# Designing a minibinder against a bacterial C_GCAxxG_C_C family protein

The target is a C_GCAxxG_C_C family protein from bacteria.

Target sequence: MSRNAYDKATAAFDQGWYCAESVLKAIAAETGITSKLIPKIATGLCSGMSRTCGMCGALSGGILALGIVYGRETNDDSVEKNYAAVRALIEKFENRFGSANCRKLIDCDLGTEAGQRKFSKNNLHRGCREYTGKTAEFVSEIIATGRNQK

Starting binder sequence: GGFREFLRQKRQIVAAHKAGGDRAELRRQIRKLLDDNPVDELAEQAKPYGYSYEDVHMMRYRLEAILAKVQ

Computed backbone of the complex, before any changes:
């Protein structure tokens, strides 16, 4: 079940990995992929894309994680399977949480110290933890469906 | 004292937790380390080393997450 991916991602988050890193680690583990580039290639996506009030790091980490399965091997390959998986993930995320934007989701601007204090004082990481777990779950579901295992 | 000492002790606690260390001792160590290092003071101490307030909060959160597991 997709619950395994949720649990792996939230466990990584609880260990101190940030949202994008945690989603990527969970999906890599589930798909049996190891690399010294995981999770480091996801770090800059965390905190709403390096505290720029961009896309939620859990979601952008999920997009990166979908690349494990759907990413192009050569530049002659089509992007269409990857893009379809990404659109499905974004749709699931927005239906569940209402926005893909970090600042809208957590109601603070992590690019400011005042925003980071609000994040800490109000324990806003709890929302990020849920975004992290559910995104990993959605990614796992999309991968399982795409493998045509009816 | 200070941010570097906080990091050293956090690393020791994390290692002990991974090794299945004594739960009562881990609880004591984590509570003391968190109590000795309020987030605002720790964040100021961490700035010269290139750590943000968010980084410090998340480091403290990791300790809180371990504390919850060893209760």
């Amino acid at each position: 079940m997709s619950r395994n991916a949720y649990d792996k991602a939230t466990a990584a988050f609880d260990q101190g990995w940030y949202c994008a890193e945690s989603v990527l680690k969970a999906i890599a583990a589930e798909t049996g992929i190891t690399s010294k580039l995981i999770p480091k290639i996801a770090t800059g996506l965390c905190s709403g894309m390096s505290r720029t009030c961009g896309m939620c790091g859990a979601l952008s980490g999920g997009i990166l994680a979908l690349g494990i399965v759907y990413g192009r091997e050569t530049n002659d390959d089509s992007v269409e399977k990857n893009y379809a998986a990404v659109r499905a993930l974004i749709e699931k995320f927005e239906n569940r949480f209402g926005s893909a934007n970090c600042r809208k989701l957590i109601d603070c601007d992590l690019g400011t110290e005042a925003g980071q204090r609000k994040f800490s004082k109000n324990n806003l990481h709890r929302g990020c933890r849920e975004y992290t777990g559910k995104t990993a779950e959605f990614v796992s579901e999309i991968i399982a469906t795409g493998r045509n295992q009816k | 004292g200070g941010f570097r000492e906080f990091l050293r002790q956090k690393r020791q606690i994390v290692a002990a937790h991974k090794a299945g260390g004594d739960r009562a001792e881990l609880r004591r160590q984590i509570r003391k380390l968190l109590d000795d290092n309020p987030v605002d003071e720790l964040a100021e101490q961490a700035k010269p080393y290139g750590y943000s307030y968010e980084d410090v909060h998340m480091m403290r959160y990791r300790l809180e997450a371990i504390l919850a597991k060893v209760q």

All structures and outcomes here were computed, and none was measured experimentally.

## Trial 1: Tyr53→Ser

The binder's Tyr53, in helix 4, lay against the target's Gln116, Arg117 and Ser120, with a backbone hydrogen bond to Gln116. The Tyr53→Ser variant was built from the parent (the best design so far, here the starting one) and was predicted to be the weaker binder. Serine still hydrogen-bonded to Gln116, but the ring's packing was gone, as was the salt bridge from binder Asp40 to target Arg117. A small side chain probably left this patch uncovered.

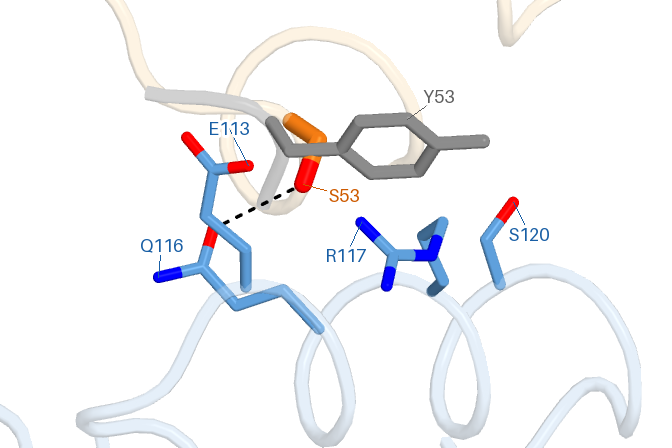
Tyr53→Ser near Gln116, Arg117 and Ser120, with the old side chain gray, the new one orange and target residues blue. Dashes in these pictures mark polar contacts in a single prediction; the text follows the consensus of the predictions, so the two can differ.

## Trial 2: Asp40→Glu, Lys47→Tyr, Glu54→Asp

In helix 3, Asp40 and Lys47 formed salt bridges with the target's Arg117 and Glu113, respectively. Glu54, in helix 4, bridged to target Arg51 and hydrogen-bonded to Ser47 and Gln116. With these replacements, predicted binding suffered badly. No reliable bound structure emerged, so the loss could not be traced to one change.

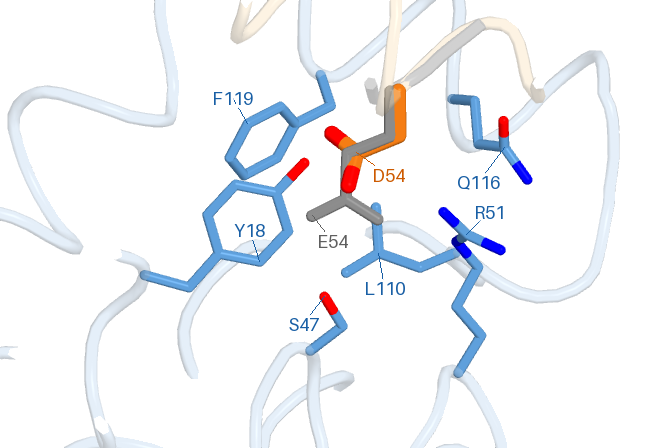
Glu54→Asp beside the target's Ser47, Arg51 and Gln116.

## Trial 3: Val39→Phe, Lys47→Ala, Met58→Gln

Val39, in helix 3, grazed the target's Ser120, Lys47 paired with its Glu113, and Met58, in helix 4, rested on its Phe13 and Tyr18. The replacements severely undermined the modelled interaction, leaving the binder's placement uncertain. Losing a charge pair while putting a polar amide against aromatic rings may have been too costly.

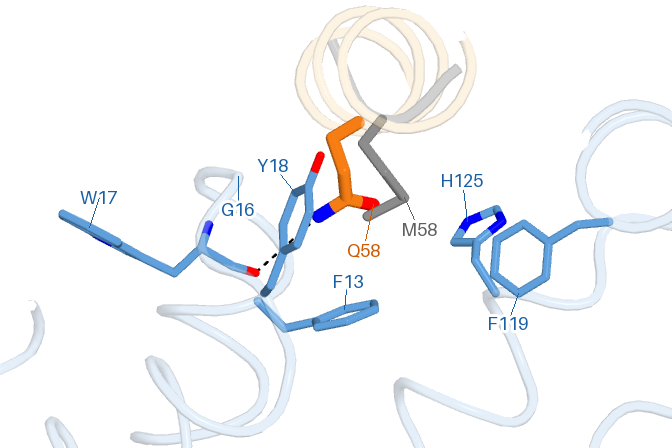
Met58→Gln near the target's Phe13, Tyr18 and His125.

## Trial 4: Tyr61→Arg

Tyr61, further along helix 4, packed against the target's Phe13, Asp14 and His125 and hydrogen-bonded to Asp14. With arginine there, binding was expected to be poorer. Arg61 formed a salt bridge with Asp14 and still touched Phe13 and His125, but a flexible, charged chain apparently suited this site less than a flat ring.

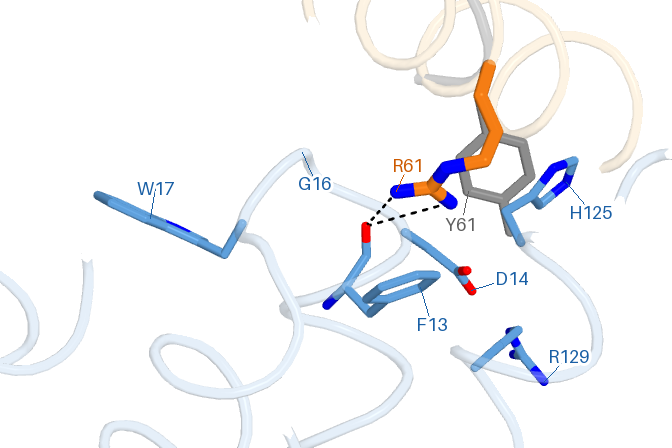
Tyr61→Arg among the target's Phe13, Asp14 and His125.

## Trial 5: Asp40→Trp, His57→Gly, Tyr61→Arg

His57, in helix 4, sat against the target's Phe119 and Ser120 and hydrogen-bonded to Ser120 and His125. It was replaced along with Asp40, the partner of target Arg117, and Tyr61, the partner of target Asp14. Predicted binding dropped steeply, and no dependable complex was obtained. Arg61 alone had allowed docking, so the other replacements probably added damage. Glycine both removes the side chain and tends to destabilize helices.

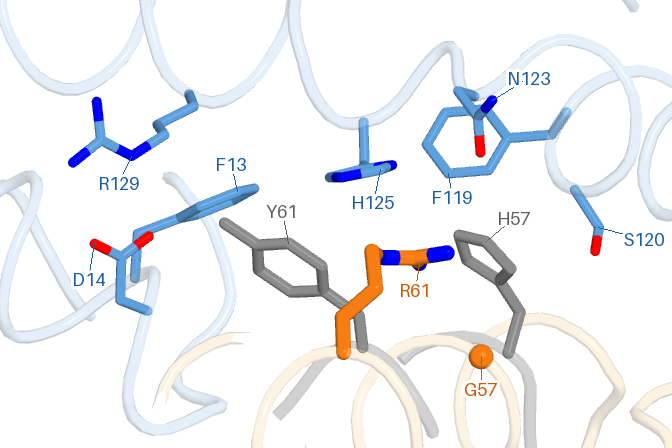
Tyr61→Arg and His57→Gly near the target's Phe13, Asp14, Phe119, Ser120 and His125.

## Trial 6: Asp40→Trp, Glu54→Arg, Met58→Gln

Asp40 and Glu54 paired with the target's Arg117 and Arg51, while Met58 covered its Phe13 and Tyr18. The variant was predicted to be a far weaker binder and could not be placed with confidence. Arg54 would face the like-charged Arg51, a plausible but unisolated cause.

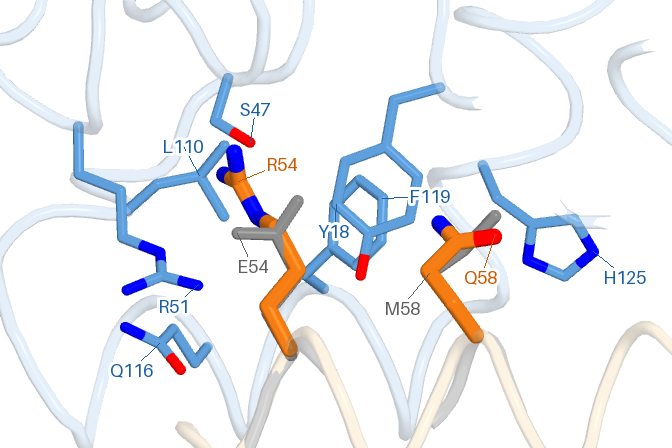
Glu54→Arg and Met58→Gln, laid onto the parent's pose, near the target's Tyr18, Arg51 and Phe119.

## Trial 7: Glu54→Asp, Asp55→Gln, Tyr61→Trp

Glu54 and its neighbor Asp55 both formed salt bridges with the target's Arg51, and Asp55 also hydrogen-bonded to its Tyr18. Tyr61 contacted target Phe13, Asp14 and His125. Computed binding suffered with these replacements. Asp54 kept its salt bridge but lost its hydrogen bonds, Gln55 only brushed the target, and Trp61 packed against His125 alone. The cost may have been spread across these positions.

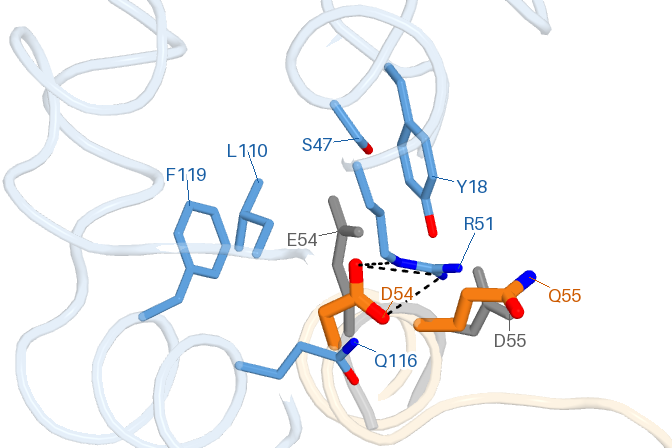
Glu54→Asp and Asp55→Gln beside the target's Tyr18, Ser47 and Arg51.

## Trial 8: Glu54→Arg, Asp55→Met, Ala65→Leu

Glu54 and Asp55 flanked the target's Arg51, and Ala65, late in helix 4, nestled against its Asp14. Replacing them greatly weakened the predicted interaction, and no credible docking remained. Charge repulsion at position 54 or crowding at 65 could have contributed.

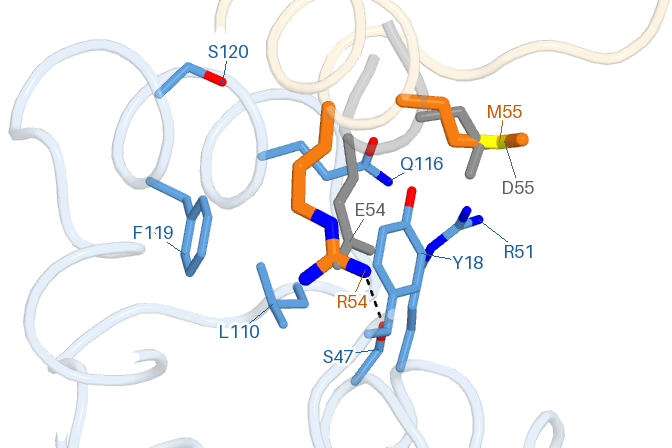
Glu54→Arg and Asp55→Met near the target's Tyr18, Ser47 and Arg51.

## Trial 9: Glu44→Asp, Asp55→Glu, Met58→Gln

Glu44, in helix 3, lay near the target's like-charged Glu113. Asp55 engaged target Tyr18 and Arg51, and Met58 packed against Phe13 and Tyr18. With these replacements, binding was expected to be poorer. Asp44 left the repulsion in place, and Glu55 made only glancing contact. Gln58 gained a hydrogen bond to target His125 but lost Phe13, so reduced hydrophobic packing was one possible cause.

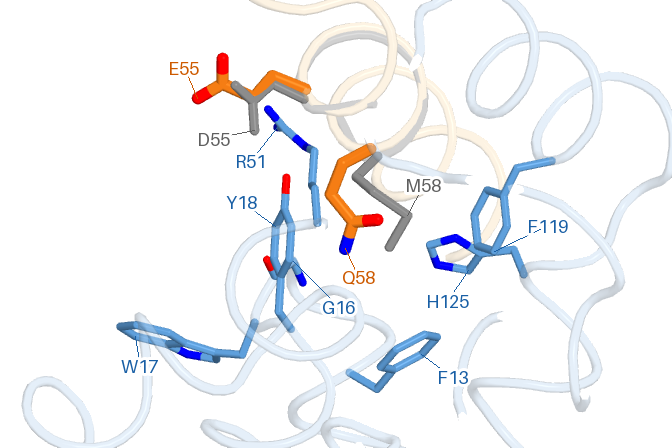
Met58→Gln and Asp55→Glu near the target's Phe13, Tyr18, Arg51 and His125.

## Trial 10: Glu54→Asp, Arg62→Leu, Ala65→Thr

Arg62, in helix 4, leaned on the target's Gln15 and hydrogen-bonded to its backbone. Glu54 paired with target Arg51, and Ala65 touched Asp14. Modelled binding fell sharply, with no trustworthy structure to inspect. Leucine cannot form that hydrogen bond and threonine favors helices less than alanine, but neither effect was isolated here.

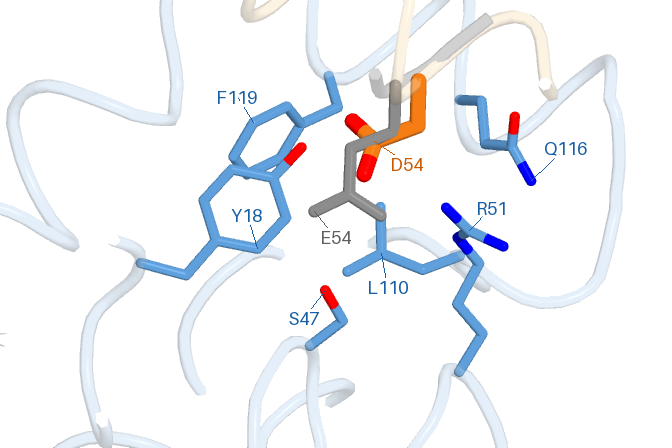
Glu54→Asp with the target's Ser47, Arg51 and Gln116.

## Trial 11: Tyr53→Thr, Glu54→Phe, Tyr61→His

Tyr53 covered the target's Gln116, Arg117 and Ser120, Glu54 bonded to its Ser47 and Arg51, and Tyr61 lay on its Phe13, Asp14 and His125. The variant was predicted to bind more weakly than the parent. Phe54 gained packing against target Tyr18, Leu110 and Phe119, though the salt bridges to Arg51 disappeared. Thr53 lost Arg117 and Ser120, and His61 lost Phe13, which may have outweighed any gain.

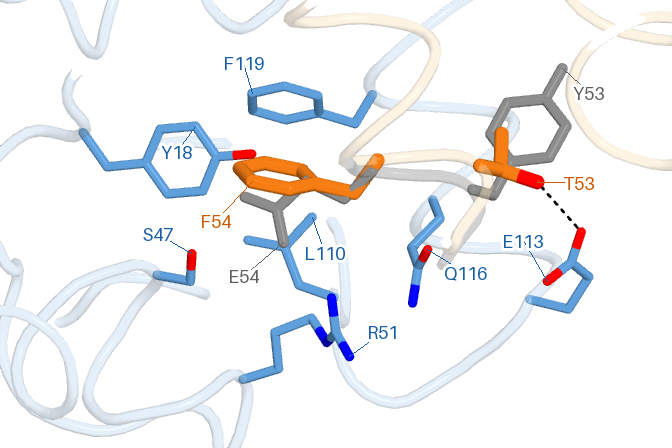
Glu54→Phe and Tyr53→Thr near the target's Tyr18, Leu110, Gln116 and Phe119.

## Trial 12: Arg62→Gln

Arg62 packed against the target's Gln15 and hydrogen-bonded to its backbone. With glutamine, predicted binding improved, and this variant became the parent. Gln62 made the same contacts, so they did not explain the gain. A shorter, neutral side chain may have formed the bond at less cost.

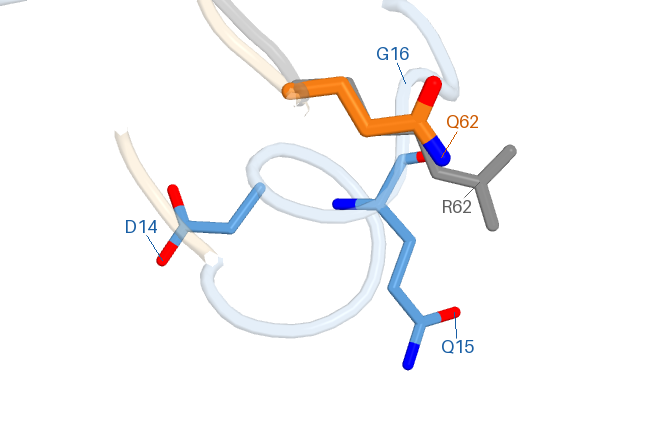
Arg62→Gln beside the target's Asp14, Gln15 and Gly16.

## Trial 13: Gln62→Leu

Gln62 now supplied the hydrogen bond to the backbone of target Gln15. Replacing it with leucine undermined the computed interaction. Leu62 still packed against Gln15 but could not hydrogen-bond, suggesting that the polar tip mattered.

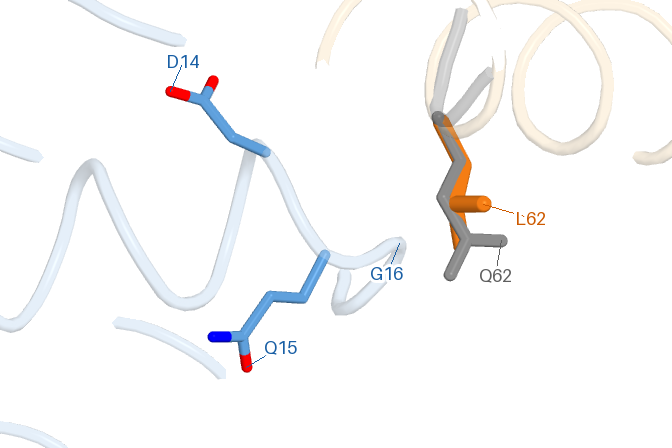
Gln62→Leu next to the target's Gln15 and Gly16.

## Trial 14: Lys18→Glu

The binder's Lys18, in helix 1, had no lasting contact with the target. With glutamate there, binding was expected to be comparable, and the parent was kept. Glu18 also stayed clear of the target, probably too far away for the charge reversal to matter.

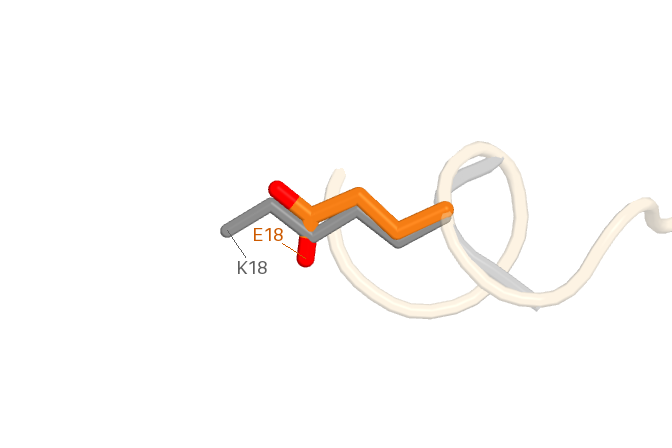
Lys18→Glu, with no target residue close enough to be drawn.

## Trial 15: Gln62→Ile

Gln62, with its packing and hydrogen bond at target Gln15, was next exchanged for isoleucine. Predicted binding dropped. Ile62 touched both Gln15 and Gly16 but, like leucine, lacked the hydrogen bond. Extra nonpolar contact evidently did not compensate.

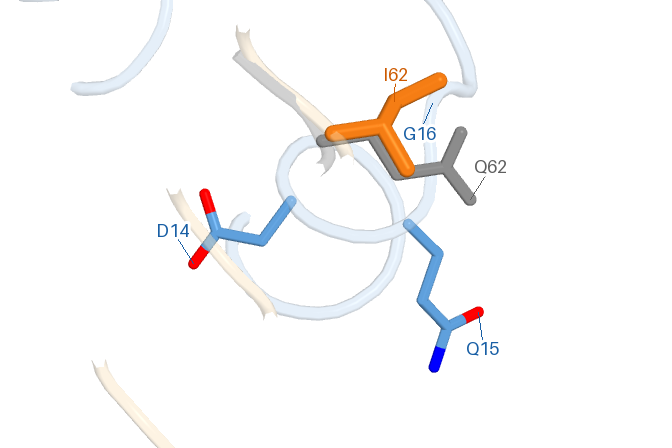
Gln62→Ile next to the target's Gln15 and Gly16.

## Trial 16: Asp35→Ala, Val39→Ile, Glu54→Phe

Asp35, in helix 2, made no steady contact, Val39 grazed the target's Ser120, and Glu54 bonded to its Ser47, Arg51 and Gln116. The variant was predicted to be the stronger binder and became the parent, carrying all these replacements.

Ala35 and Ile39 added no contacts. Phe54 settled against target Tyr18, Leu110, Gln116 and Phe119 and kept the backbone hydrogen bond to Gln116, while both it and Asp55 now lacked a salt bridge to Arg51. Covering hydrophobic surface was the likeliest benefit, although Phe54 was never tested alone. Unlike in trial 11, Tyr53 and Tyr61 remained.

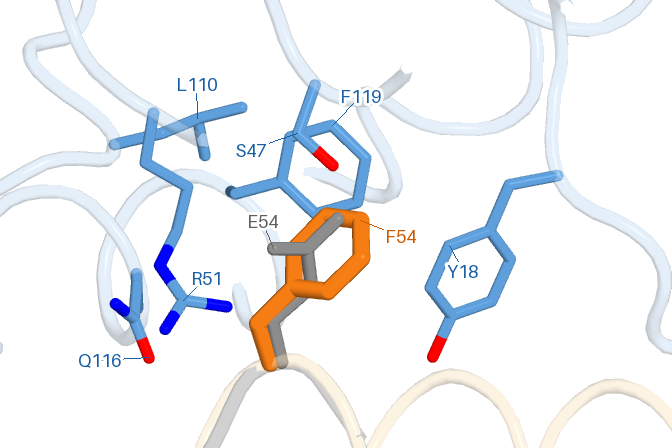
Glu54→Phe among the target's Tyr18, Leu110, Gln116 and Phe119.

## Trial 17: Asp55→Glu

Asp55 retained only its hydrogen bond to the target's Tyr18. With glutamate, modelled binding improved, and the replacement was carried forward. Glu55 merely skimmed Tyr18, while binder Gln62 gained contact with target Gly16, which hardly explained the result. Glutamate's greater preference for helices may have helped. In trial 9 it had come with other replacements and had cost a salt bridge, which this parent already lacked.

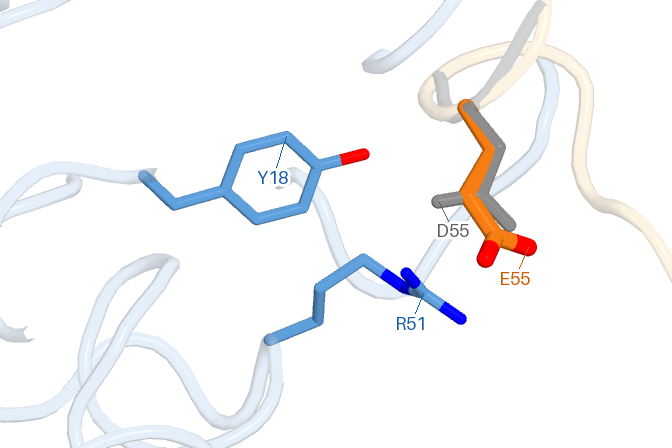
Asp55→Glu near the target's Tyr18 and Arg51.

## Trial 18: His57→Trp, Tyr61→Arg, Gln62→Arg

His57 contacted the target's Phe119, Ser120 and His125, Tyr61 its Phe13, Asp14 and His125, and Gln62 its Gln15 and Gly16. The replacements badly undermined the predicted interaction, and no convincing complex resulted. Each arginine had already fared worse than the residue it displaced, and tryptophan may have been too bulky for position 57.

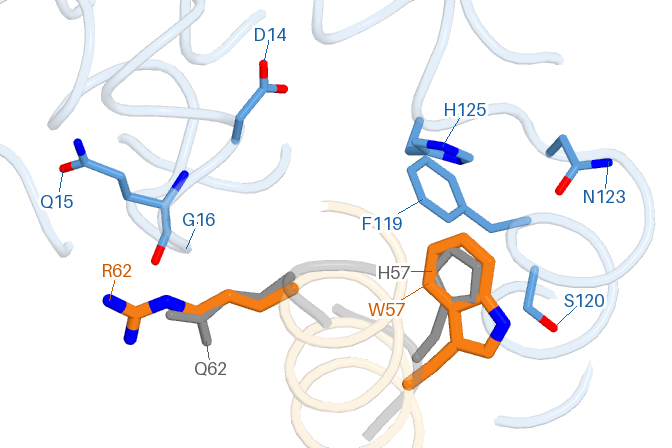
His57→Trp and Gln62→Arg near the target's Gln15, Phe119, Ser120 and His125.

## Trial 19: Lys47→Pro, Phe54→Glu, Met58→His

Lys47 paired with the target's Glu113, Phe54 covered its Tyr18, Leu110, Gln116 and Phe119, and Met58 lay on its Phe13, Tyr18 and His125. With these replacements, binding was expected to be much poorer. Glu54 recovered its bonds to Ser47 and Arg51 but gave up the hydrophobic patch. His58 touched Tyr18 and Phe119 but lost Phe13 and His125. Pro47 made no steady contact and may also have distorted helix 3.

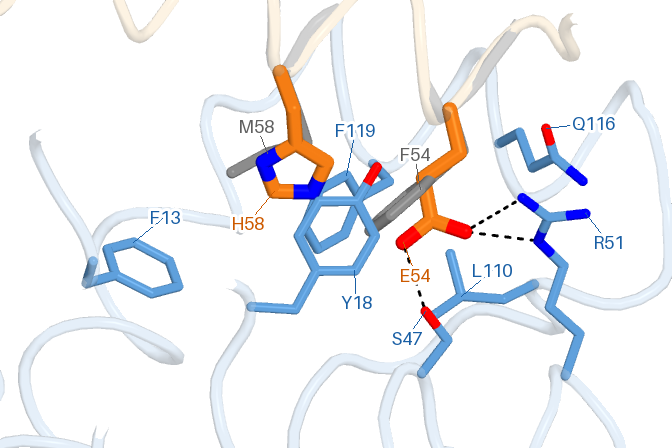
Phe54→Glu and Met58→His near the target's Phe13, Tyr18, Arg51 and Phe119.

## The final design

The best design came from trial 17 and carried Asp35→Ala, Val39→Ile, Glu54→Phe, Asp55→Glu and Arg62→Gln. It was predicted to bind far better than the starting design, with a confidently modelled interface.

Final binder sequence: GGFREFLRQKRQIVAAHKAGGDRAELRRQIRKLLADNPIDELAEQAKPYGYSYFEVHMMRYQLEAILAKVQ

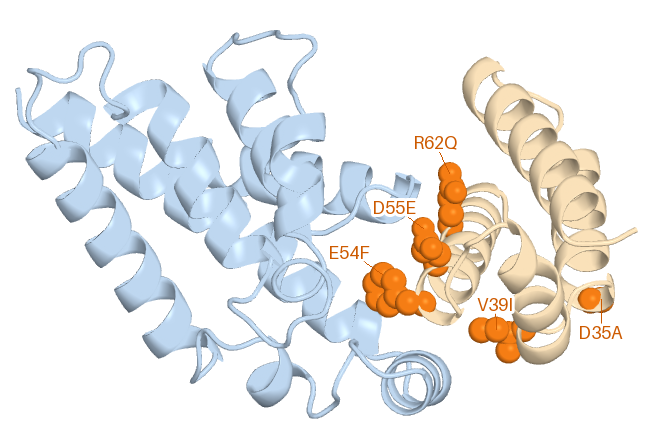
The final complex, with the target pale blue, the binder pale orange and side chains that differ from the start as orange spheres.

## What this target wants from a binder

The predictions favored an interface carried by binder helix 4. They preferred tyrosine at 53, over target Gln116, Arg117 and Ser120, and at 61, against Phe13, Asp14 and His125. Position 62 did best with a neutral hydrogen-bond donor for the Gln15 backbone. Phenylalanine at 54, against target Tyr18, Leu110 and Phe119, featured in the best designs, and beside it glutamate was favored over aspartate at 55. Salt bridges to target Arg51 appeared dispensable.

Other positions were changed only in combination, so the evidence there was weaker. The favored designs kept His57 for packing and hydrogen bonding, hydrophobic Met58, small Ala65, and the salt bridges from Asp40 and Lys47 to target Arg117 and Glu113.

The predictions argued against serine at 53, arginine at 61 and nonpolar side chains at 62. More tentatively, they disfavored a positive charge at 54, glycine or tryptophan at 57, polar residues at 58 and proline at 47.